Reshaping a minibinder for an AbrB family regulator

The binder covers an exposed strand edge, the helix beside it and a patch of nearby sheet on its target, an AbrB family transcriptional regulator from Desulfurococcaceae. All structures and changes in binding described here come from computation, not experiment.

Target sequence, possibly a single domain: MPATIEETVKVDQKGRITIPIAVRELFDIREGMYLLMIADKEAREIKLVPLPVAAKLAKLKLLVEDRTGVLAELTRFIAGYNVDIVSTKCVVLKREELGECEMIVDISKTGWADPSVIVGELRKLEPVKNVELVQLSV

Starting binder, 82 residues: MKVIIKDSEEEALKELAEVLEELKGKRFRVLIEAINKETGYPRFQEYIGESDERIAKQVLDLAKEFLKNHNFKPKRISVIEE

Structure prediction before any mutation:
């Protein structure tokens, strides 16, 4: 049966922690990998989720109309290119006018060399007011 | 905080709709965790807003589209009144 690993870690003066080597070995965590952090205040827990090594990640910020159906249409549009949506966070900025979505996407299955291709495609959509590429995986 | 744990998209969305109806007029946060059934990798969606009939429908439509994407299996939906 798999063993549970329990270790304490100390937060340093810059807010950093070291993932213990036993945990890194168990999950094959290496330098340069991305982890998705999910902090759940109600459960009082923080999850760190490893992402695939081969992923070609992009972080997108979309400024869109706050109109029924727009966000669902955007999600379907992105998925239609074989873009894997890892996470989405959508917030209403101005009711019935403006919303904002931040997305982490993986373009490794698209055949594209460059995540900027998805930015160009998204900008063609009428309800999309702005698209920014916030962060690129190295 | 209301936590929804259902294996079925249909059951998860039905319960989400009921919770959002109870939150009409209130600010809320929804976090959806799903599993891609083909790869086993987790996927996440969060929505933050104020509840009314339009917003509840938008959240449900977005959740439905998210769960249909890549044939996801819902794992946990957390709804937090703020």
């Amino acid at each position: 049966m798999p063993a549970t690993i329990e270790e304490t870690v100390k937060v340093d003066q810059k807010g950093r922690i070291t993932i213990p080597i036993a945990v890194r070995e168990l999950f094959d965590i290496r330098e340069g990998m991305y982890l998705l952090m999910i902090a759940d205040k109600e459960a009082r827990e923080i999850k760190l989720v490893p992402l695939p090594v081969a992923a070609k990640l992009a972080k997108l910020k979309l400024l869109v109309e706050d109109r029924t159906g727009v966000l669902a249409e955007l999600t379907r549009f992105i998925a239609g290119y074989n873009v894997d949506i890892v996470s989405t966070k959508c917030v209403v900025l101005k009711r019935e006018e403006l919303g904002e979505c931040e997305m982490i996407v993986d373009i490794s299955k698209t055949g594209w060399a460059d995540p900027s291709v998805i930015v160009g495609e998204l900008r063609k959509l009428e309800p999309v007011k702005n698209v920014e590429l916030v962060q690129l995986s190295v | 905080m209301k936590v929804i744990i259902k294996d079925s998209e249909e059951e998860a969305l039905k319960e989400l709709a009921e919770v959002l109806e109870e939150l009409k007029g209130k600010r809320f946060r929804v976090l959806i965790e799903a599993i891609n059934k083909e790869t086993g990798y987790p996927r996440f969606q969060e929505y933050i807003g104020e509840s009314d009939e339009r917003i509840a429908k938008q959240v449900l439509d977005l959740a439905k589209e998210f769960l249909k994407n890549h044939n996801f299996k819902p794992k946990r939906i957390s709804v937090i009144e703020e």

The binder's third strand pairs with target V86 to V92 through backbone hydrogen bonds, and its second helix lies against the target helix bearing L71 and R76. Each round makes one or more swaps in the binder and is compared with the parent sequence, the best design so far.

Q: H70, in the binder's second helix, has no stable contact with the target. What does H70F do?

A: The variant is more likely to bind, by the model, and becomes the parent sequence. F70 rests against target N82, V83 and D84, while binder Y47 gains target V92 and binder N69 gains target A79. The larger, nonpolar ring probably covers surface that histidine leaves open.

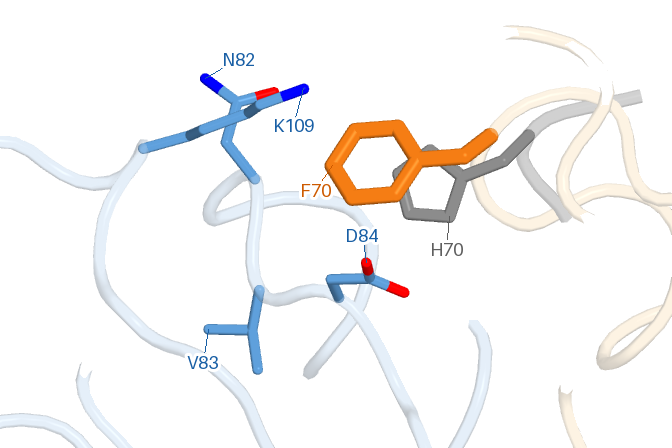
H70F near target N82, V83 and D84, with the old side chain gray, the new one orange and target residues blue. In every panel, a dashed line is a polar contact in that particular model; a bond that most other predictions lack is treated as absent in the text.

Q: In the third strand, R43 forms a salt bridge with target D84 and touches V86, while E46 pairs with the target strand and touches K89. In the second helix, D61 grazes target A72, and E65 meets A72 and T75 and bridges to R76. How do R43L, E46Q, D61A and E65S fare together?

A: They are inferior by the score and are dropped. Q46 keeps the pairing, but L43 touches only target I85, A61 loses contact and S65 just reaches T75. Losing both salt bridges may be the cost, though no swap is isolated.

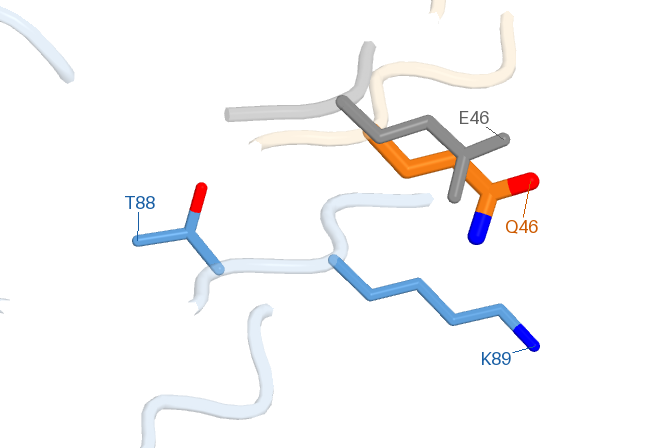
E46Q with target T88 and K89.

Q: Loop residue E38 brushes target K109. Does E38D matter?

A: The score is essentially unchanged, so E38 stays. The shorter aspartate loses a contact that presumably contributes little.

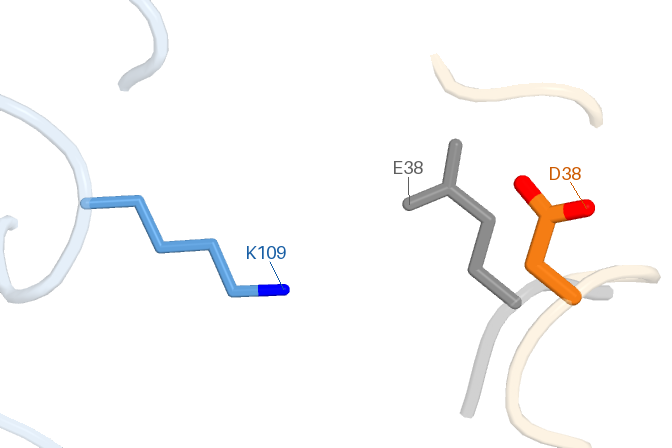
E38D with target K109.

Q: E33, in the second strand, makes a salt bridge with target K47. What follows from E33Q?

A: Binding is about as likely as before, by the model, and the swap is not kept. Neutral Q33 only skims K47, suggesting that this charge pair is dispensable.

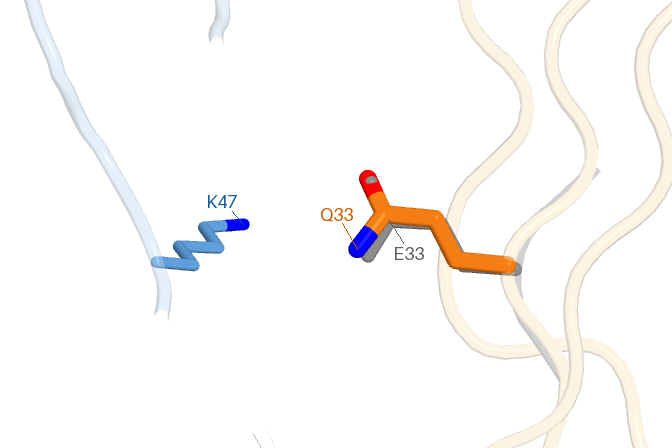
E33Q with target K47.

Q: L62, in the second helix, leans on target L71. How does L62F compare?

A: It is far superior by the score and joins H70F in the parent sequence. F62 keeps target L71 and also reaches T88 and C90. The ring appears to fill the space between the target's helix and strand, burying more nonpolar surface than leucine can.

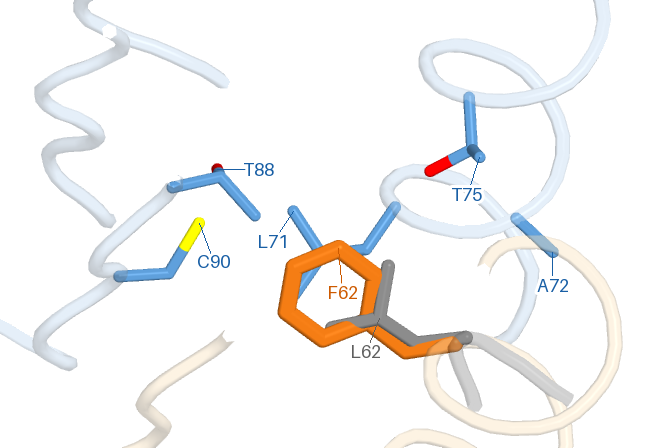
L62F among target L71, T75, T88 and C90.

Q: Y41 and P42, in the third strand, rest on target P52 and V49 respectively. In the second helix, I55 grazes target D66, and Q58 hydrogen-bonds to D66 and touches L71. What comes of Y41R, P42R, I55Y and Q58A?

A: This variant is much less likely to bind, by the model, and is discarded. Y55 gains contacts with target D66, V92, R95 and E96, but both arginines make only glancing contact and A58 has none. Binder F44 also loses target L36, V49 and S87. Charges may suit this nonpolar patch poorly, although the blame cannot be divided.

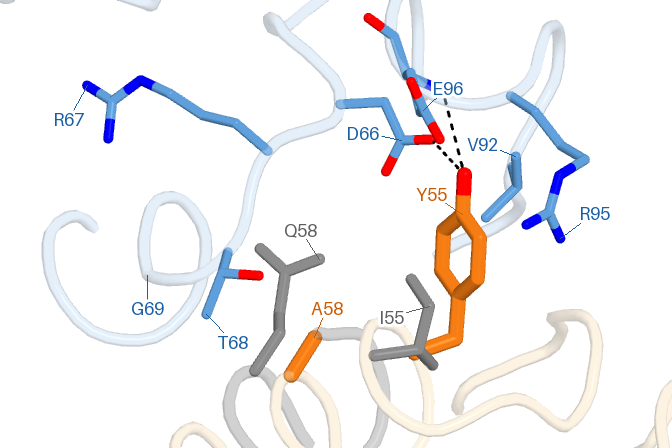
I55Y and Q58A near target D66, T68, V92, R95 and E96.

Q: N69, in the second helix, sits against target A79. What is the effect of N69D?

A: By the score it is far inferior, and N69 remains. D69 still touches A79, but binder F44 loses target S87 and binder F62 loses target C90. The local contact does not explain the drop; a charge may be costly beside a nonpolar methyl group.

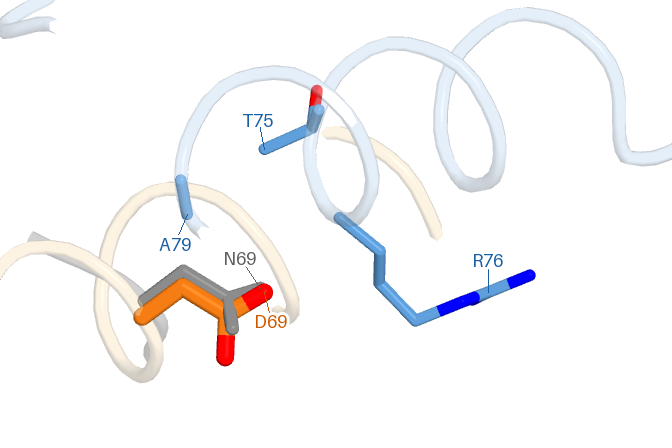
N69D beside target T75, R76 and A79.

Q: E50, in the third strand, forms a salt bridge with target R95. How does E50I do?

A: It is level with the parent sequence by the score and is left out. I50 hardly reaches R95. Binder D52 also pairs with that arginine in the parent, which may make E50 redundant.

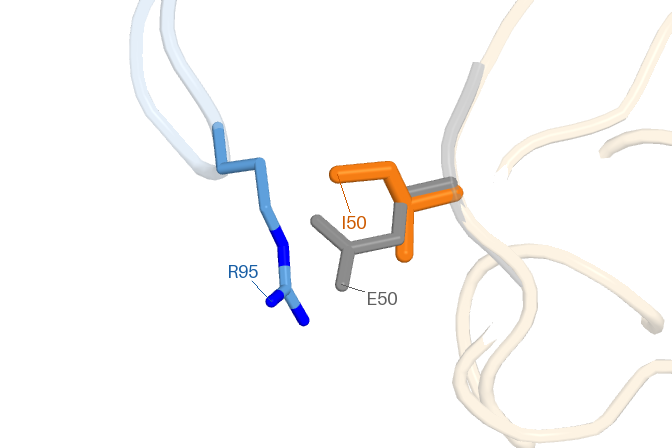
E50I with target R95.

Q: Q45, in the third strand, lies against target T88. What about Q45L?

A: The model finds binding about equally likely, so Q45 stays. L45 keeps the T88 contact, suggesting that the amide is not needed for it.

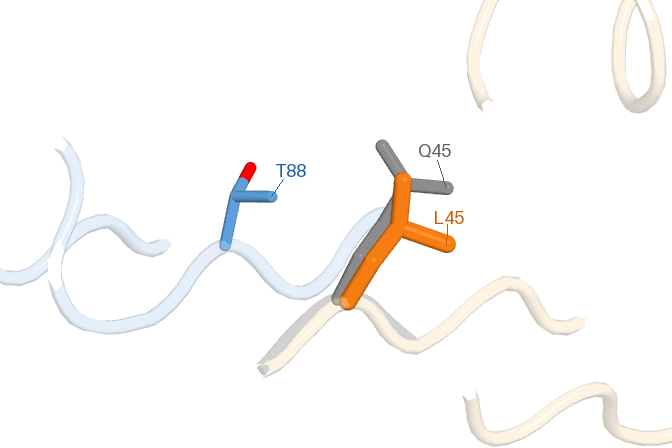
Q45L with target T88.

Q: R43, in the third strand, bridges to target D84, hydrogen-bonds to the I85 backbone and touches V86. What happens with R43M alone?

A: Binding becomes far less likely, by the model, and R43 is retained. M43 only brushes target I85 and V86, and binder I48 loses its backbone bond to target V92. Methionine offers neither charge nor a side-chain donor, so it probably cannot secure this end of the strand pairing.

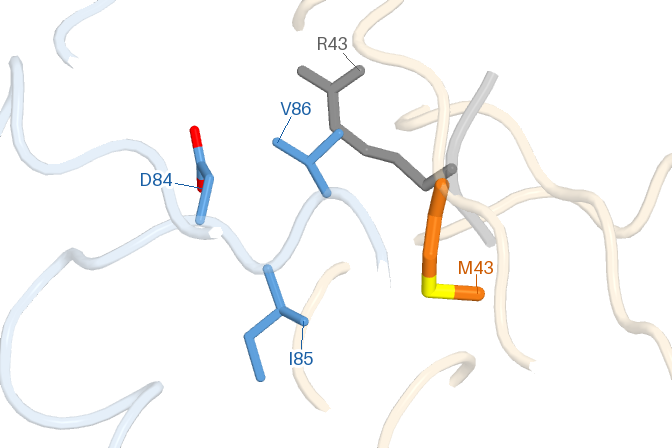
R43M with target D84, I85 and V86.

Q: L31, in the second strand, has no lasting target contact. Does L31E change anything?

A: The score holds steady, and the swap is not adopted. E31 sits near target D40, a like charge, which seems tolerable at this edge of the site.

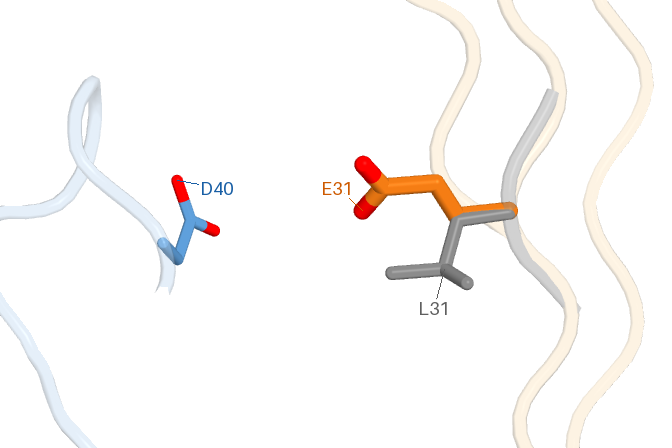
L31E with target D40.

Q: M1, at the binder's tip, grazes target E42, and strand residue R43 holds target D84, I85 and V86. In the second helix, K57 touches target T68 and N69 touches target A79. How do M1V, R43K, K57W and N69L perform?

A: The set is far inferior by the score and is rejected. K43 preserves arginine's contacts and L69 spreads across target T75, R76 and A79, while V1 and W57 lose touch. Binder F44 loses target S87 and binder F62 loses target C90. The fit may shift, but no single swap can be blamed.

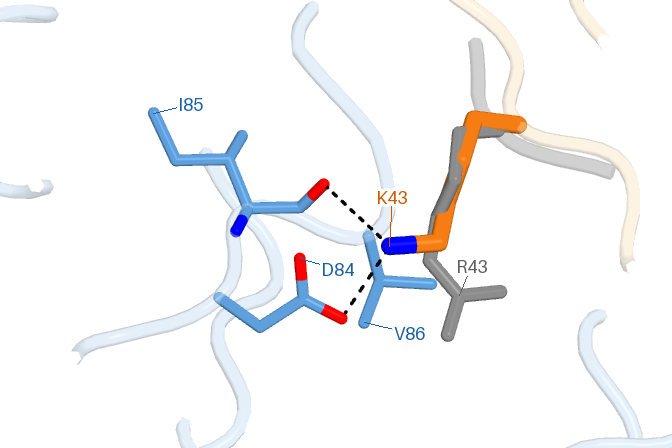
R43K with target D84, I85 and V86.

Q: Strand residue Q45 still rests on target T88. What does Q45Y bring?

A: It is much less likely to bind, by the model, and Q45 stays. Y45 touches T88, but binder F62 loses target T88 and C90. Since leucine is tolerated here, the likely problem is a bulky ring crowding F62 out of place.

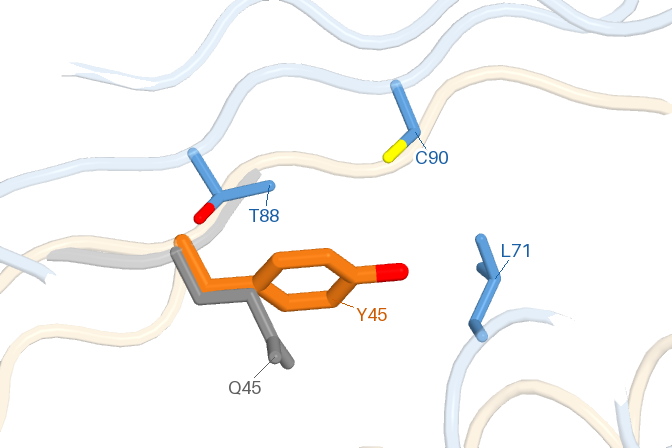
Q45Y near target L71, T88 and C90.

Q: In the third strand, Q45 touches target T88, while I48 pairs with C90 and V92 and contacts V91. Helix residue F62 spans target L71, T88 and C90, and I80, in the fourth strand, meets target E42. What results from Q45N, I48V, F62V and I80V?

A: The score marks this variant as far inferior, and it is set aside. V48 and V80 keep their contacts, N45 scarcely reaches target T88, and V62 touches only target L71 and A72. Losing the ring at 62 is a plausible cause, given L62F, but the other swaps may contribute.

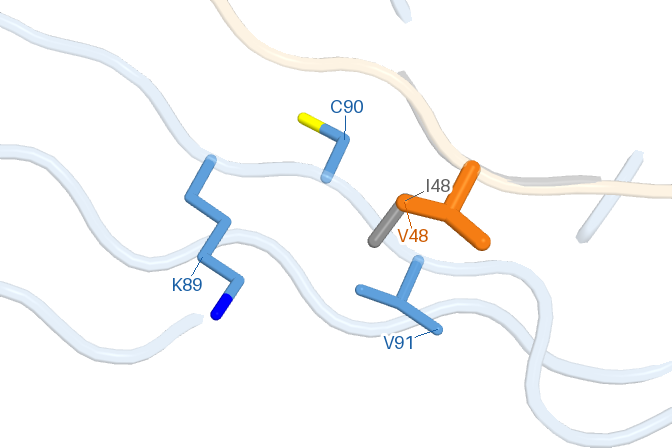
I48V along target K89, C90 and V91.

Q: Y47, in the third strand, lies against target L71 and V92. How does Y47S fare?

A: It is less likely to bind, by the model, so Y47 is kept. S47 just grazes target C90, and binder D52 loses its bridge to target R95. Serine is probably too small to cover the two nonpolar side chains.

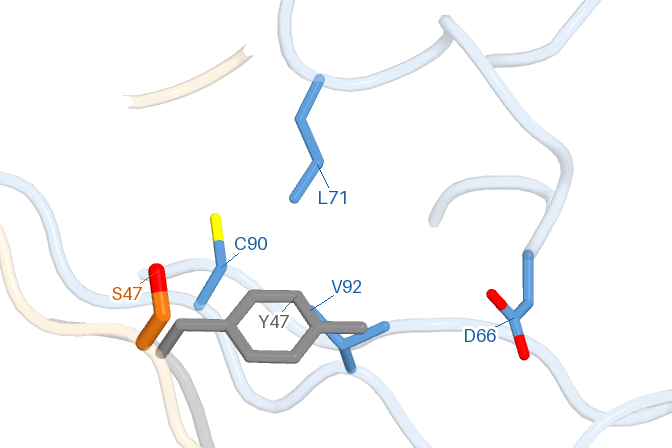
Y47S near target L71, C90 and V92.

Q: Terminal M1 lightly touches target E42. What does M1N do?

A: It ties with the parent sequence by the score and is not taken up. N1 hydrogen-bonds to E42, but such a bond at a chain end may offer little over bonding to water.

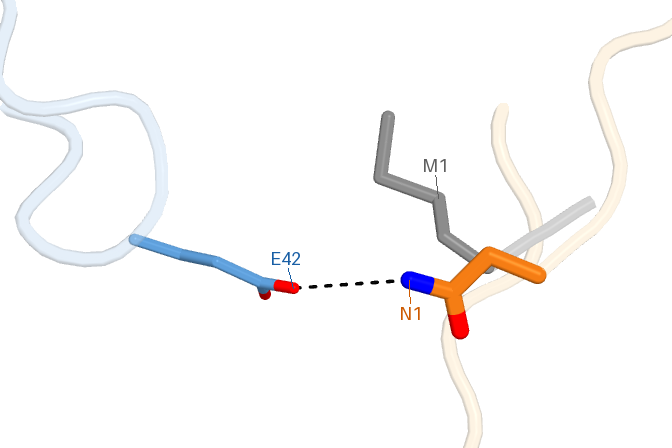
M1N with target E42.

Q: R27, in the second strand, skims target V91. Does R27K make a difference?

A: The likelihood of binding barely moves, by the model, and R27 remains. K27 loses the contact, which appears incidental.

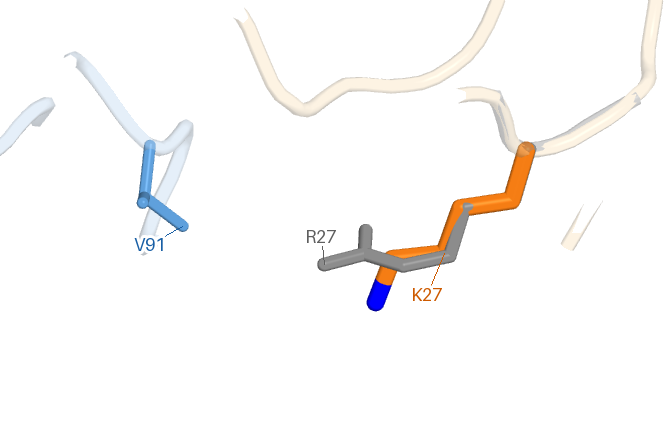
R27K with target V91.

Q: P42, in the third strand, touches target V49, and helix residue N69 touches target A79. F72, in the fourth strand, brushes target D84 and I85, while loop residue E82 has no stable contact. How do P42N, N69A, F72L and E82Q compare?

A: Together they are superior by the score, and all are carried forward. N42 keeps target V49, A69 lightly meets T75 and A79, L72 loses contact and Q82 grazes target E42. These contacts do not explain the gain. Asparagine may suit a strand better than proline, and alanine favors helices, but no swap can be credited alone.

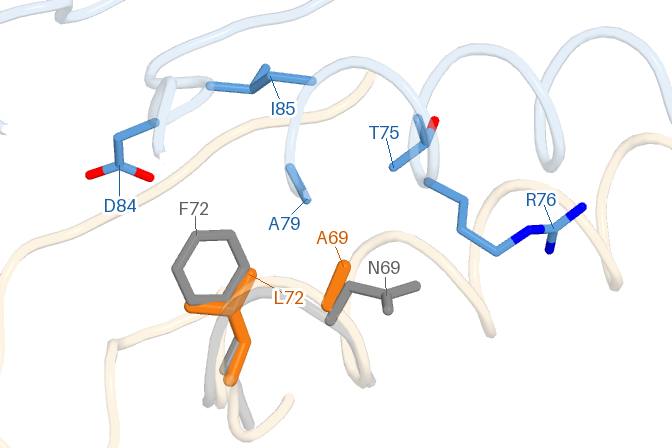
N69A and F72L near target T75, A79, D84 and I85.

That variant is the best overall, combining H70F, L62F, P42N, N69A, F72L and E82Q. It is far more likely to bind than the starting design, by the model, and its interface is predicted with confidence.

Final binder: MKVIIKDSEEEALKELAEVLEELKGKRFRVLIEAINKETGYNRFQEYIGESDERIAKQVLDFAKEFLKAFNLKPKRISVIEQ

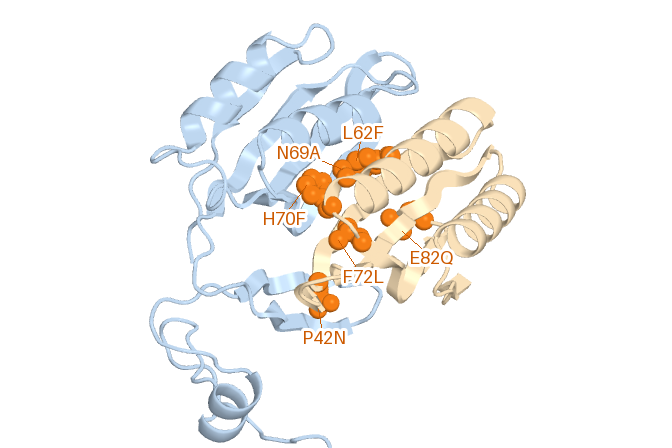
The whole final complex, with the target pale blue, the binder pale orange and side chains that differ from the start as orange spheres.

The predictions favor a binder whose strand pairs with target V86 to V92 through binder F44, E46 and I48, with large nonpolar side chains alongside. The clearest gain comes from phenylalanine at binder position 62, between target L71, T88 and C90. Phenylalanine at 70, near target D84, also helps, and tyrosine at 47 covers target L71 and V92. Binder F44 spans target L36, I38, V49 and S87; it is never swapped, but several poor variants loosen its contacts.

Among charged residues, the predictions favor keeping binder R43 against target D84 and the I85 backbone. The salt bridges from binder E33 and E50 can each be removed with little predicted effect, and the swaps tried at 1, 27, 31 and 38 hardly register. The predictions argue against an uncharged side chain at binder position 43, a bulky ring at 45, a small residue at 47 and a negative charge at 69.